Designing a nanobody against an SmpA/OmlA domain lipoprotein

The target was an SmpA/OmlA domain-containing lipoprotein from the bacterium Cochleicola gelatinilyticus, and the sequence used may be one domain of it. The binder was a nanobody, a single antibody domain that makes most of its contacts through three loops, CDR1, CDR2 and CDR3. Every structure and every binding outcome described here was computed, and none was measured in a laboratory. Residues are numbered sequentially along each chain as shown, not by an antibody scheme.

Target sequence: MFRMKKIPLIYLLFVFLSSCNTTPEDNALSTIEFDSETWKQFDGDTYPFRETMYENILYNDSIRALSKNEIISLLGQPNRTNEDFLYYLIAEKKLGFWVLHTKTLVFKFNDTQKIEWIKIHE

Starting nanobody sequence: QVQLVQSGGGLVQAGGSLRLSCAASVRISDFLKVGWYRQAPGKQRELVADISFDGGTSYADSGKGRFTISRDNAKNTVYLQMNRLKPEDTAVYYCHAILLGRVLEDAWGQGTQVTVSS

Co-folded model of the target and the binder:
Amino acid sequence: MFRMKKIPLIYLLFVFLSSCNTTPEDNALSTIEFDSETWKQFDGDTYPFRETMYENILYNDSIRALSKNEIISLLGQPNRTNEDFLYYLIAEKKLGFWVLHTKTLVFKFNDTQKIEWIKIHE
Amino acid sequence: QVQLVQSGGGLVQAGGSLRLSCAASVRISDFLKVGWYRQAPGKQRELVADISFDGGTSYADSGKGRFTISRDNAKNTVYLQMNRLKPEDTAVYYCHAILLGRVLEDAWGQGTQVTVSS
């Protein structure tokens, strides 16, 4: 009773607990899983990987420390820009040549060229 | 892993000067931005100065006109020259780098104490 039932169940729990030994908290702000070359990839119509990466940009304190020119160096040329804004197309839904929906990553800069906010516009 | 090794801190009289150094384990031409932060006891860490990959610099108001950030690519080192030091400049100073590359990485130096006596 004591040897066989406990050992297999304890072994399964230990395997689960061993899997939980992976610490998601080791994903510190100082390490970013973003890939600039993958972000920039364009297939002739879309940016196939931006939707998988934009959340790593939105909430990143190191990115929020960057100036406009540093963002352009990191992310490439924006799809649209004006004096205080950079616009990066994440995704589009089309029906033929009709654009039905867009998702855009937007950077707003203040008067000292520091990031004021980063938002998704869709 | 990028490592940043700091030197050049210490005790100095008010009105004096210090130069802080931050030596990198990788080429500093690979940096998107390098900056200096400071933290006084009981205060939040604050930006002092930074230098961008394109050579652009910015300075916090607290050190503007007294502090100069620069880099020496040949020595793989970023400097903070601090002149006309005040007791209010007493803090631990940290260098911080953000890499210019495919993967966004950042690193912090170990910190160096600067103490300005009256």
């Amino acid at each position: 009773m004591f040897r066989m039932k406990k050992i297999p169940l304890i072994y399964l729990l230990f395997v689960f607990l061993s899997s939980c030994n992976t610490t998601p908290e080791d994903n510190a702000l100082s390490t970013i899983e973003f890939d600039s070359e993958t972000w920039k990839q364009f297939d002739g119509d879309t940016y196939p990987f931006r939707e998988t990466m934009y959340e790593n940009i939105l909430y990143n304190d190191s990115i929020r420390a960057l100036s406009k020119n540093e963002i352009i160096s990191l992310l490439g040329q924006p799809n649209r820009t004006n004096e205080d804004f950079l616009y990066y197309l994440i995704a589009e839904k089309k029906l033929g040549f009709w654009v039905l929906h867009t998702k855009t990553l937007v950077f707003k800069f203040n008067d000292t060229q520091k990031i004021e906010w980063i938002k998704i516009h869709e | 892993q990028v490592q940043l090794v700091q030197s050049g801190g210490g005790l100095v009289q008010a009105g004096g000067s210090l130069r802080l150094s931050c030596a990198a384990s990788v080429r500093i031409s690979d940096f998107l931005k390098v900056g200096w932060y400071r933290q006084a006891p009981g205060k939040q860490r604050e930006l002092v100065a930074d230098i961008s990959f394109d050579g652009g610099t910015s300075y916090a108001d607290s050190g503007k006109g007294r502090f100069t950030i620069s880099r020496d690519n040949a020595k793989n080192t970023v400097y903070l020259q601090m002149n006309r030091l005040k007791p209010e400049d007493t803090a631990v100073y940290y260098c911080h780098a953000i890499l210019l590359g495919r993967v966004l990485e950042d690193a912090w130096g170990q910190g160096t104490q600067v103490t300005v006596s009256s």

The site combined greasy and charged surface. In the starting model, binder Leu32 and Lys33 in CDR1 sat against target Leu66 and Glu70, and Lys33 also formed a salt bridge with Glu70. In CDR2, Ser52 hydrogen-bonded to Glu70, while Phe53 lay against Asn69, Glu70 and Ser73. In CDR3, Ile98 met Ser62 and Leu66, Leu104 met Ile32, Ile63 and Leu74, Arg102 formed a salt bridge with Asp35, and Asp106 hydrogen-bonded to Ser62. This design was the first reference. Each variant was compared with the reference of the moment and replaced it only if predicted to bind better.

The first variant combined leucine 32 to phenylalanine, serine 58 to glycine and isoleucine 98 to glutamate. The thing to know about this trio is that it was predicted to weaken the interaction with the target by a large margin. Leu32 and Ile98 had both touched target Leu66, and Ser58 had only grazed Lys114. The model could not place the new complex reliably, so the new contacts are unknown. Glutamate's charge may have suited the greasy Leu66 poorly, but the three replacements were not separated. The reference stayed.

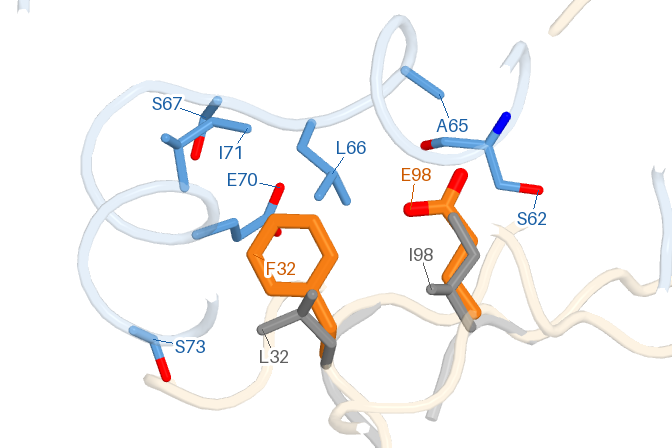
Leucine 32 to phenylalanine and isoleucine 98 to glutamate, laid onto the earlier design's pose near target Leu66 and Glu70, with the old side chains gray, the new ones orange and the target's residues blue. Only one of the repeated predictions is pictured each time, with dashes for its possible hydrogen bonds; the text goes by what most predictions agree on, which may be fewer bonds.

The next variant carried one replacement in CDR3, aspartate 106 to tyrosine. It was expected to come out behind the reference, by a plain margin. Asp106 had hydrogen-bonded to target Ser62, and with tyrosine the model gave no dependable arrangement. Tyrosine is much bulkier than aspartate, and a likely reason is that it did not fit. The reference was kept.

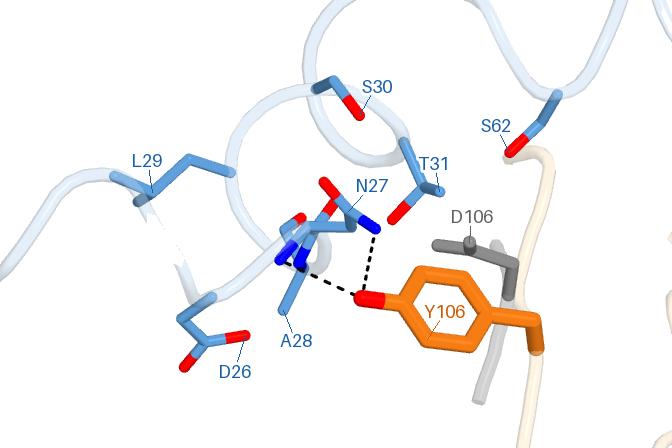
Aspartate 106 to tyrosine, shown with target Ser30, Thr31 and Ser62.

Two neighbors in CDR2 changed next: serine 52 to threonine and phenylalanine 53 to lysine. Note: this pair was expected to weaken the complex with the target greatly. Ser52 had bonded to Glu70, and Phe53 had covered Asn69, Glu70 and Ser73. No trustworthy pose came back. Lysine could in principle attract Glu70, but losing the aromatic ring may have cost more. The design before it remained the reference.

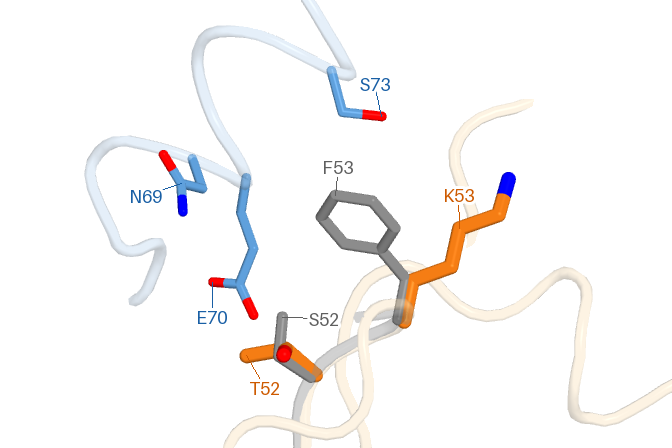
Serine 52 to threonine and phenylalanine 53 to lysine, laid onto the earlier design's pose beside target Asn69, Glu70 and Ser73.

Another variant joined leucine 32 to arginine, serine 52 to arginine and phenylalanine 53 to asparagine. It showed greatly reduced binding in the prediction. The old residues had met Leu66, Asn69, Glu70 and Ser73, and the new placement was too uncertain to read. Two arginines near Glu70 might look attractive on charge alone, but the variant also gave up greasy surface at 32 and 53, which may explain the loss. It was set aside.

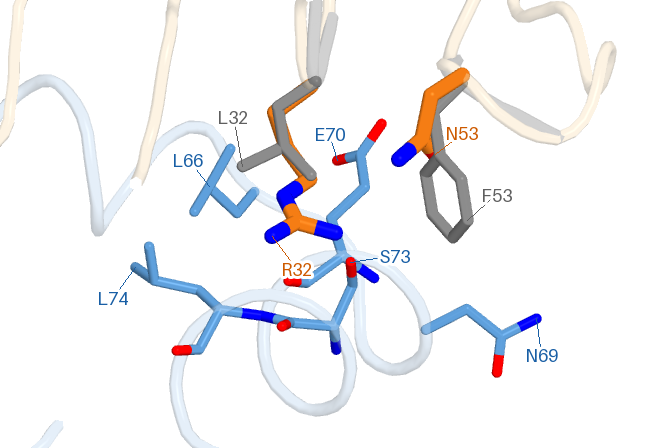
Leucine 32 to arginine and phenylalanine 53 to asparagine, laid onto the earlier design's pose near target Leu66, Asn69 and Glu70.

Serine 58 to tyrosine, in CDR2, was then tried alone. The modeled complex suggested that this replacement, versus the reference, tightened binding to the target. Serine had only brushed Lys114, whereas tyrosine lay against both Thr112 and Lys114. The larger aromatic side chain probably helped by covering more of the target. This variant became the reference.

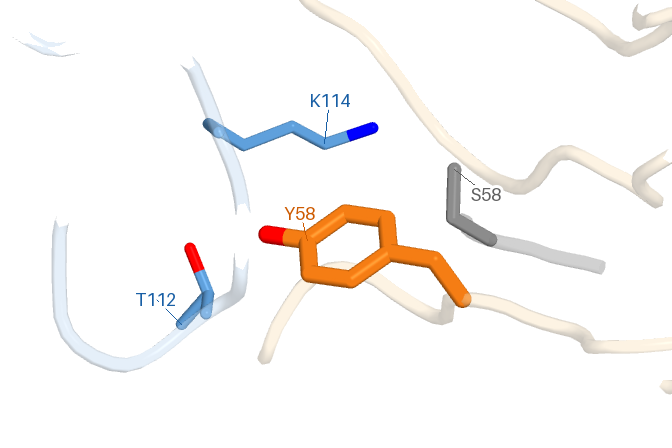
Serine 58 to tyrosine, shown with target Thr112 and Lys114.

On that background came aspartate 50 to serine with phenylalanine 53 to isoleucine. The thing to know about this pair is that it was predicted to weaken the interaction with the target severely. Asp50 had formed a salt bridge with Lys114, and Phe53 had rested on Glu70 and Ser73. The new pose was not reliable. Serine carries no charge to pair with Lys114, a plausible cause, though isoleucine may have contributed. The reference did not change.

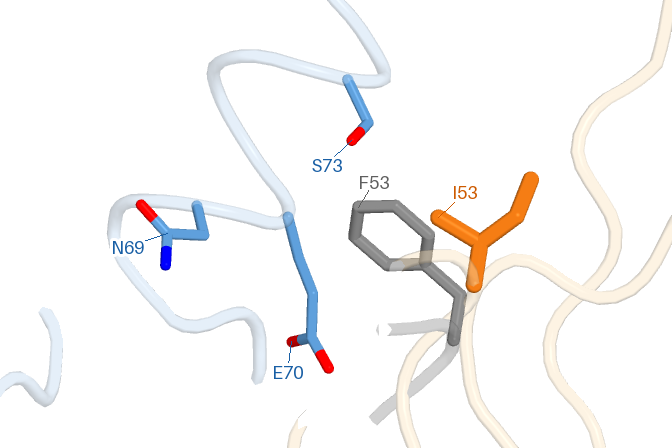
Phenylalanine 53 to isoleucine, shown with target Asn69, Glu70 and Ser73.

Isoleucine 28 to valine and aspartate 106 to alanine were tested together. The computed result came out ahead of the reference. Residue 28 had no steady contact with the target before or after. Residue 106 only skimmed Ser62 in both models, the aspartate's earlier hydrogen bond having already gone from the reference. The one gain was elsewhere, where Phe53 now also touched Asn69. These contacts do not really explain the improvement, and neither replacement can be credited alone. Both were carried forward.

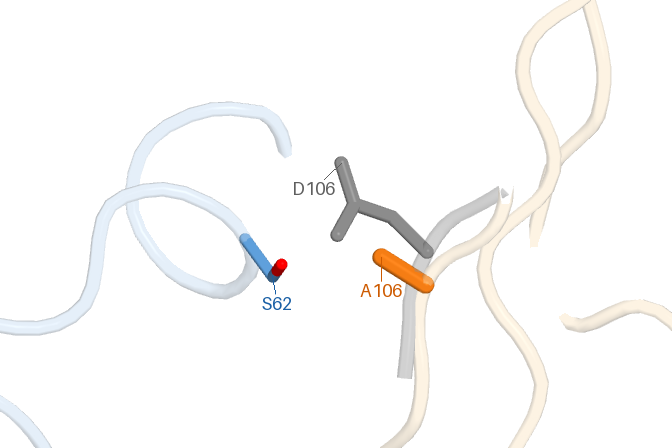
Aspartate 106 to alanine, shown with target Ser62.

The following variant made leucine 99 to lysine and arginine 102 to tyrosine, both in CDR3. Note: the pair was expected to strengthen the complex with the target. Residue 99 made no steady contact either way. Arg102 lost its salt bridge with Asp35, and Tyr102 lay against Glu37 instead. At the binder's first residues, the side chain of Gln1 gained a hydrogen bond to the backbone of Ser30, and Val2 gained a backbone-to-backbone bond with Ser30 and packing against it. Those gains may have outweighed the lost salt bridge. This became the reference.

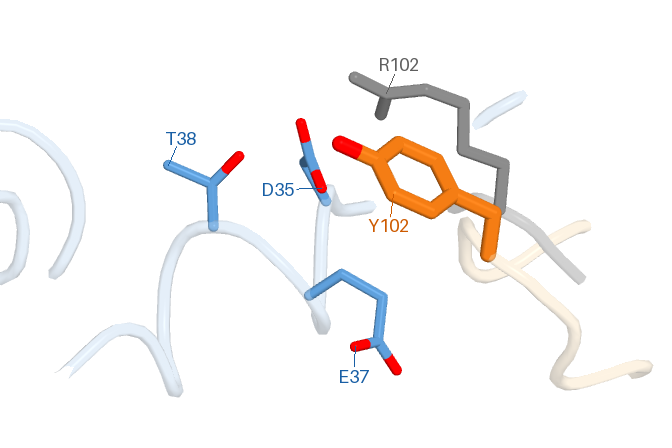
Arginine 102 to tyrosine, with the old binder laid onto the new pose, near target Asp35 and Glu37.

Next came tyrosine 58 to serine with valine 103 to glutamate. This variant showed far weaker binding in the model. Ser58 no longer held Thr112 or Lys114. Val103 had touched Ile32 and Asp35, while Glu103 sat close to Glu33, another negative charge. The whole pose shifted, and the bonds from Gln1 and Val2 to Ser30 disappeared. Repulsion between the two glutamates may have contributed. The reference held.

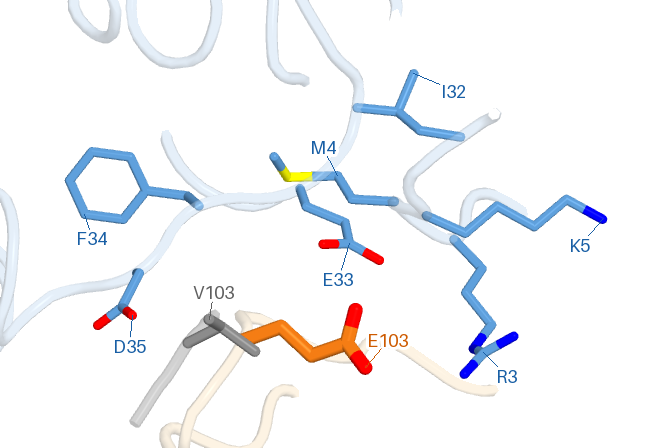
Valine 103 to glutamate, shown with target Ile32, Glu33 and Asp35.

Position 106 was revisited with alanine 106 to histidine alone. The modeled complex suggested that this replacement, versus the reference, loosened binding to the target markedly. Ala106 had made a backbone-to-backbone hydrogen bond with Thr31 and touched Glu33, and the histidine version gave no settled pose. As with tyrosine here, the larger ring may not have fitted. Alanine was retained.

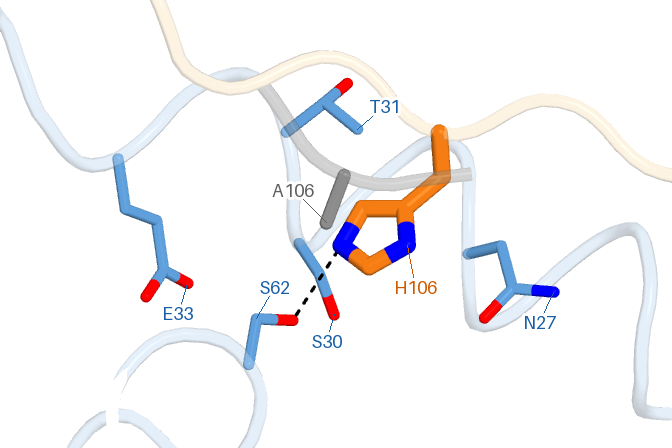
Alanine 106 to histidine, shown with target Thr31, Glu33 and Ser62.

Serine 52 to alanine and tyrosine 58 to asparagine followed. The thing to know about this pair is that it was predicted to weaken the interaction with the target heavily. Ala52 cannot make the side-chain hydrogen bond that Ser52 made to Glu70, and Asn58 only grazed Lys114. Lys33 gained a bond to the backbone of Ala65 but lost its packing on Glu70, and contacts from Gln1 and Val2 to Ser30 were also lost. The smaller, less anchored side chains probably held the site less well. The reference was unchanged.

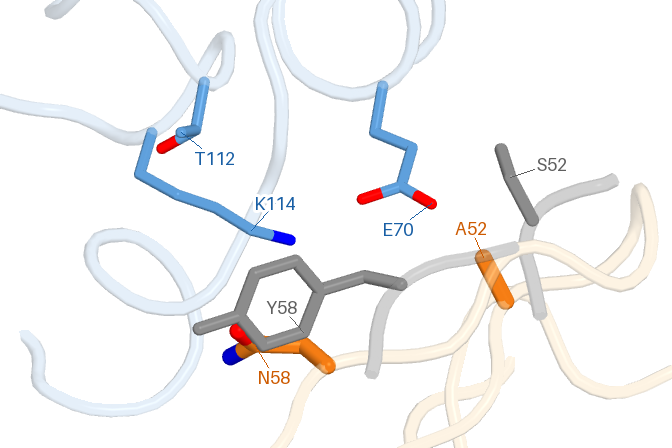
Serine 52 to alanine and tyrosine 58 to asparagine, shown with target Glu70, Thr112 and Lys114.

Another pair was serine 52 to lysine and tyrosine 102 to arginine, the second restoring the starting residue. On the computed ranking it fell far behind the reference. Ser52's bond to Glu70 and Tyr102's contact with Glu37 had no readable successors. Lysine and arginine both carry charge that could suit an acidic neighbor, so the contacts alone do not explain the failure. The reference stood.

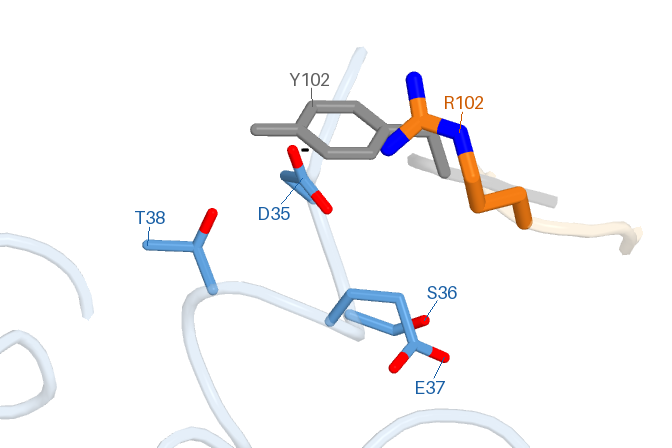
Tyrosine 102 to arginine, shown with target Asp35, Ser36 and Glu37.

The same two positions then took serine 52 to valine and tyrosine 102 to leucine. Note: this pair was expected to weaken the complex with the target greatly. Again no firm pose emerged. Valine cannot replace serine's hydrogen bond to Glu70, which may be part of the reason, but the effects were not separated. Ser52 and Tyr102 remained.

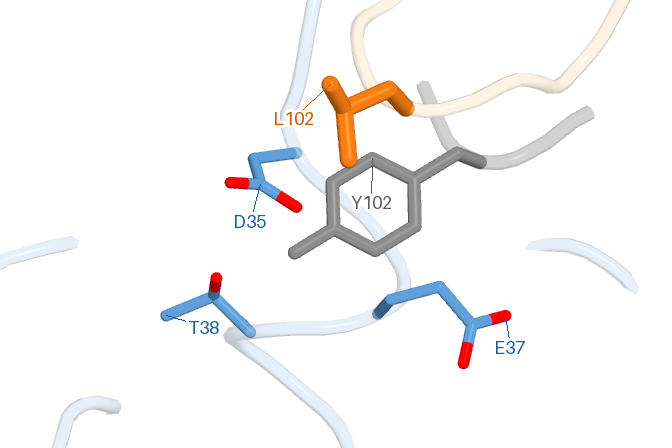
Tyrosine 102 to leucine, laid onto the earlier design's pose near target Asp35 and Glu37.

Two conservative replacements came next, lysine 33 to arginine and leucine 104 to valine. The variant showed far poorer binding by prediction. Lys33 had paired with Glu70, though it also sat near the like-charged Lys114. Leu104 had backbone bonds with Glu33 and Phe34 and packed on those two, Ile63 and Leu74. The resulting pose was unclear. Arginine keeps the positive charge, so valine's smaller greasy surface is one possible cause. The reference stayed.

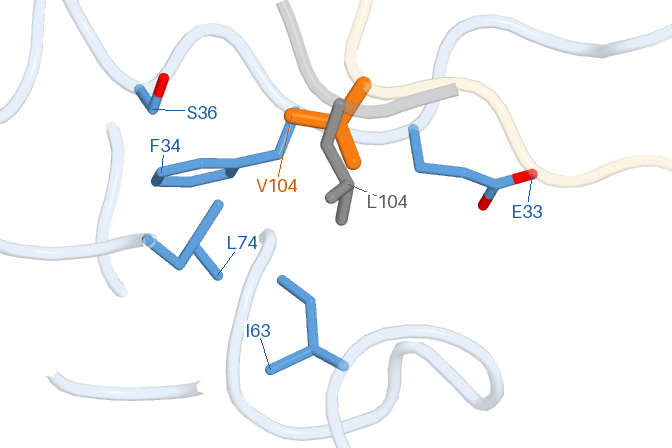
Leucine 104 to valine, laid onto the earlier design's pose near target Phe34, Ile63 and Leu74.

Aspartate 50 to tyrosine was paired with leucine 104 to tyrosine. The modeled complex suggested that these replacements, versus the reference, loosened binding to the target strongly. Asp50's salt bridge with Lys114 and Leu104's contacts were the features at risk, and the model settled on no clear arrangement. Tyrosine 50 lacks the negative charge that had faced Lys114, a likely but unisolated cause. Neither replacement was kept.

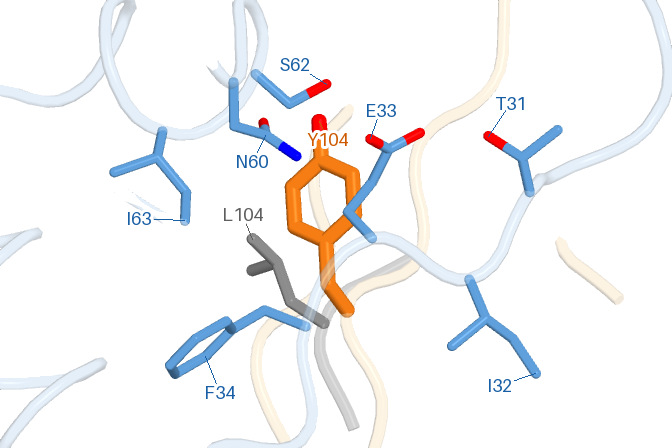
Leucine 104 to tyrosine, laid onto the earlier design's pose near target Glu33, Phe34 and Ile63.

The last variant combined phenylalanine 31 to leucine, glycine 56 to serine and leucine 100 to glycine. The thing to know about this trio is that it was predicted to strengthen the interaction with the target. Residues 31 and 56 made no steady contact before or after. Leu100 had rested on Ser73 and Leu74, and Gly100 merely grazed Leu74. In exchange, Tyr102 gained backbone-to-backbone bonds with Ser36 and Glu37, and Glu105 packed on Ile32, although Val103 lost Asp35 and Ala106 lost Glu33. The tiny glycine may have let the loop sit closer, but the trio was not separated. It was carried forward.

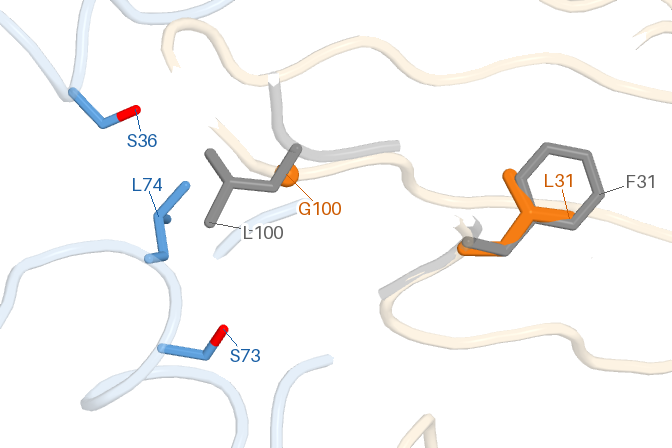
Phenylalanine 31 to leucine and leucine 100 to glycine, shown with target Ser36, Ser73 and Leu74.

That variant was the overall best, and its predicted binding was far stronger than the starting design's.

Final nanobody sequence: QVQLVQSGGGLVQAGGSLRLSCAASVRVSDLLKVGWYRQAPGKQRELVADISFDGSTYYADSGKGRFTISRDNAKNTVYLQMNRLKPEDTAVYYCHAIKGGYVLEAAWGQGTQVTVSS

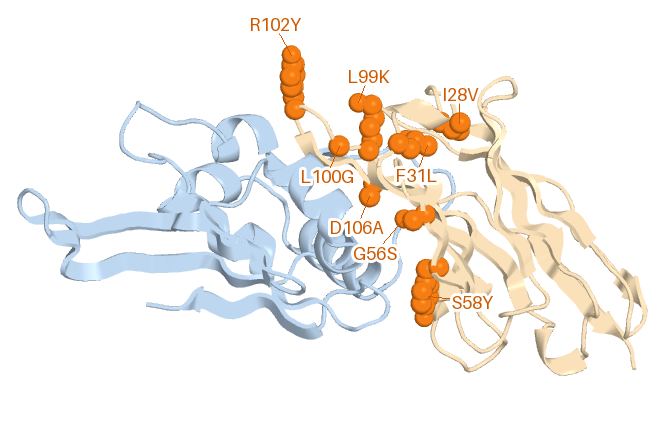
The whole final complex, with the target pale blue, the binder pale orange and the side chains that differ from the start as orange spheres.

The predictions favor a binder that meets this target's mixed surface with matching chemistry. In CDR1, they favor keeping a greasy Leu32 against Leu66 and a positive Lys33 against Glu70. In CDR2, they favor a negative Asp50 for Lys114, a small hydrogen-bonding Ser52 for Glu70, an aromatic Phe53 over Asn69, Glu70 and Ser73, and a tyrosine at 58 for Thr112 and Lys114. Only the tyrosine at 58 was shown to help by itself; the others rest on losses seen when several residues changed together.

In CDR3, the predictions favor greasy residues at 98, 103 and 104, facing Leu66, Ile32 and the Ile63 and Leu74 patch, with tyrosine at 102 beside Glu37. Position 106 seems to want something small, since tyrosine and histidine each failed there alone, though alanine's own benefit was never isolated. The main things to avoid are bulky rings at 106, a negative charge at 103 near Glu33, and the loss of Asp50's charge. Positive charge near Glu70 was not enough in itself, because lysine or arginine at 52 or 53 appeared only in variants predicted to do much worse.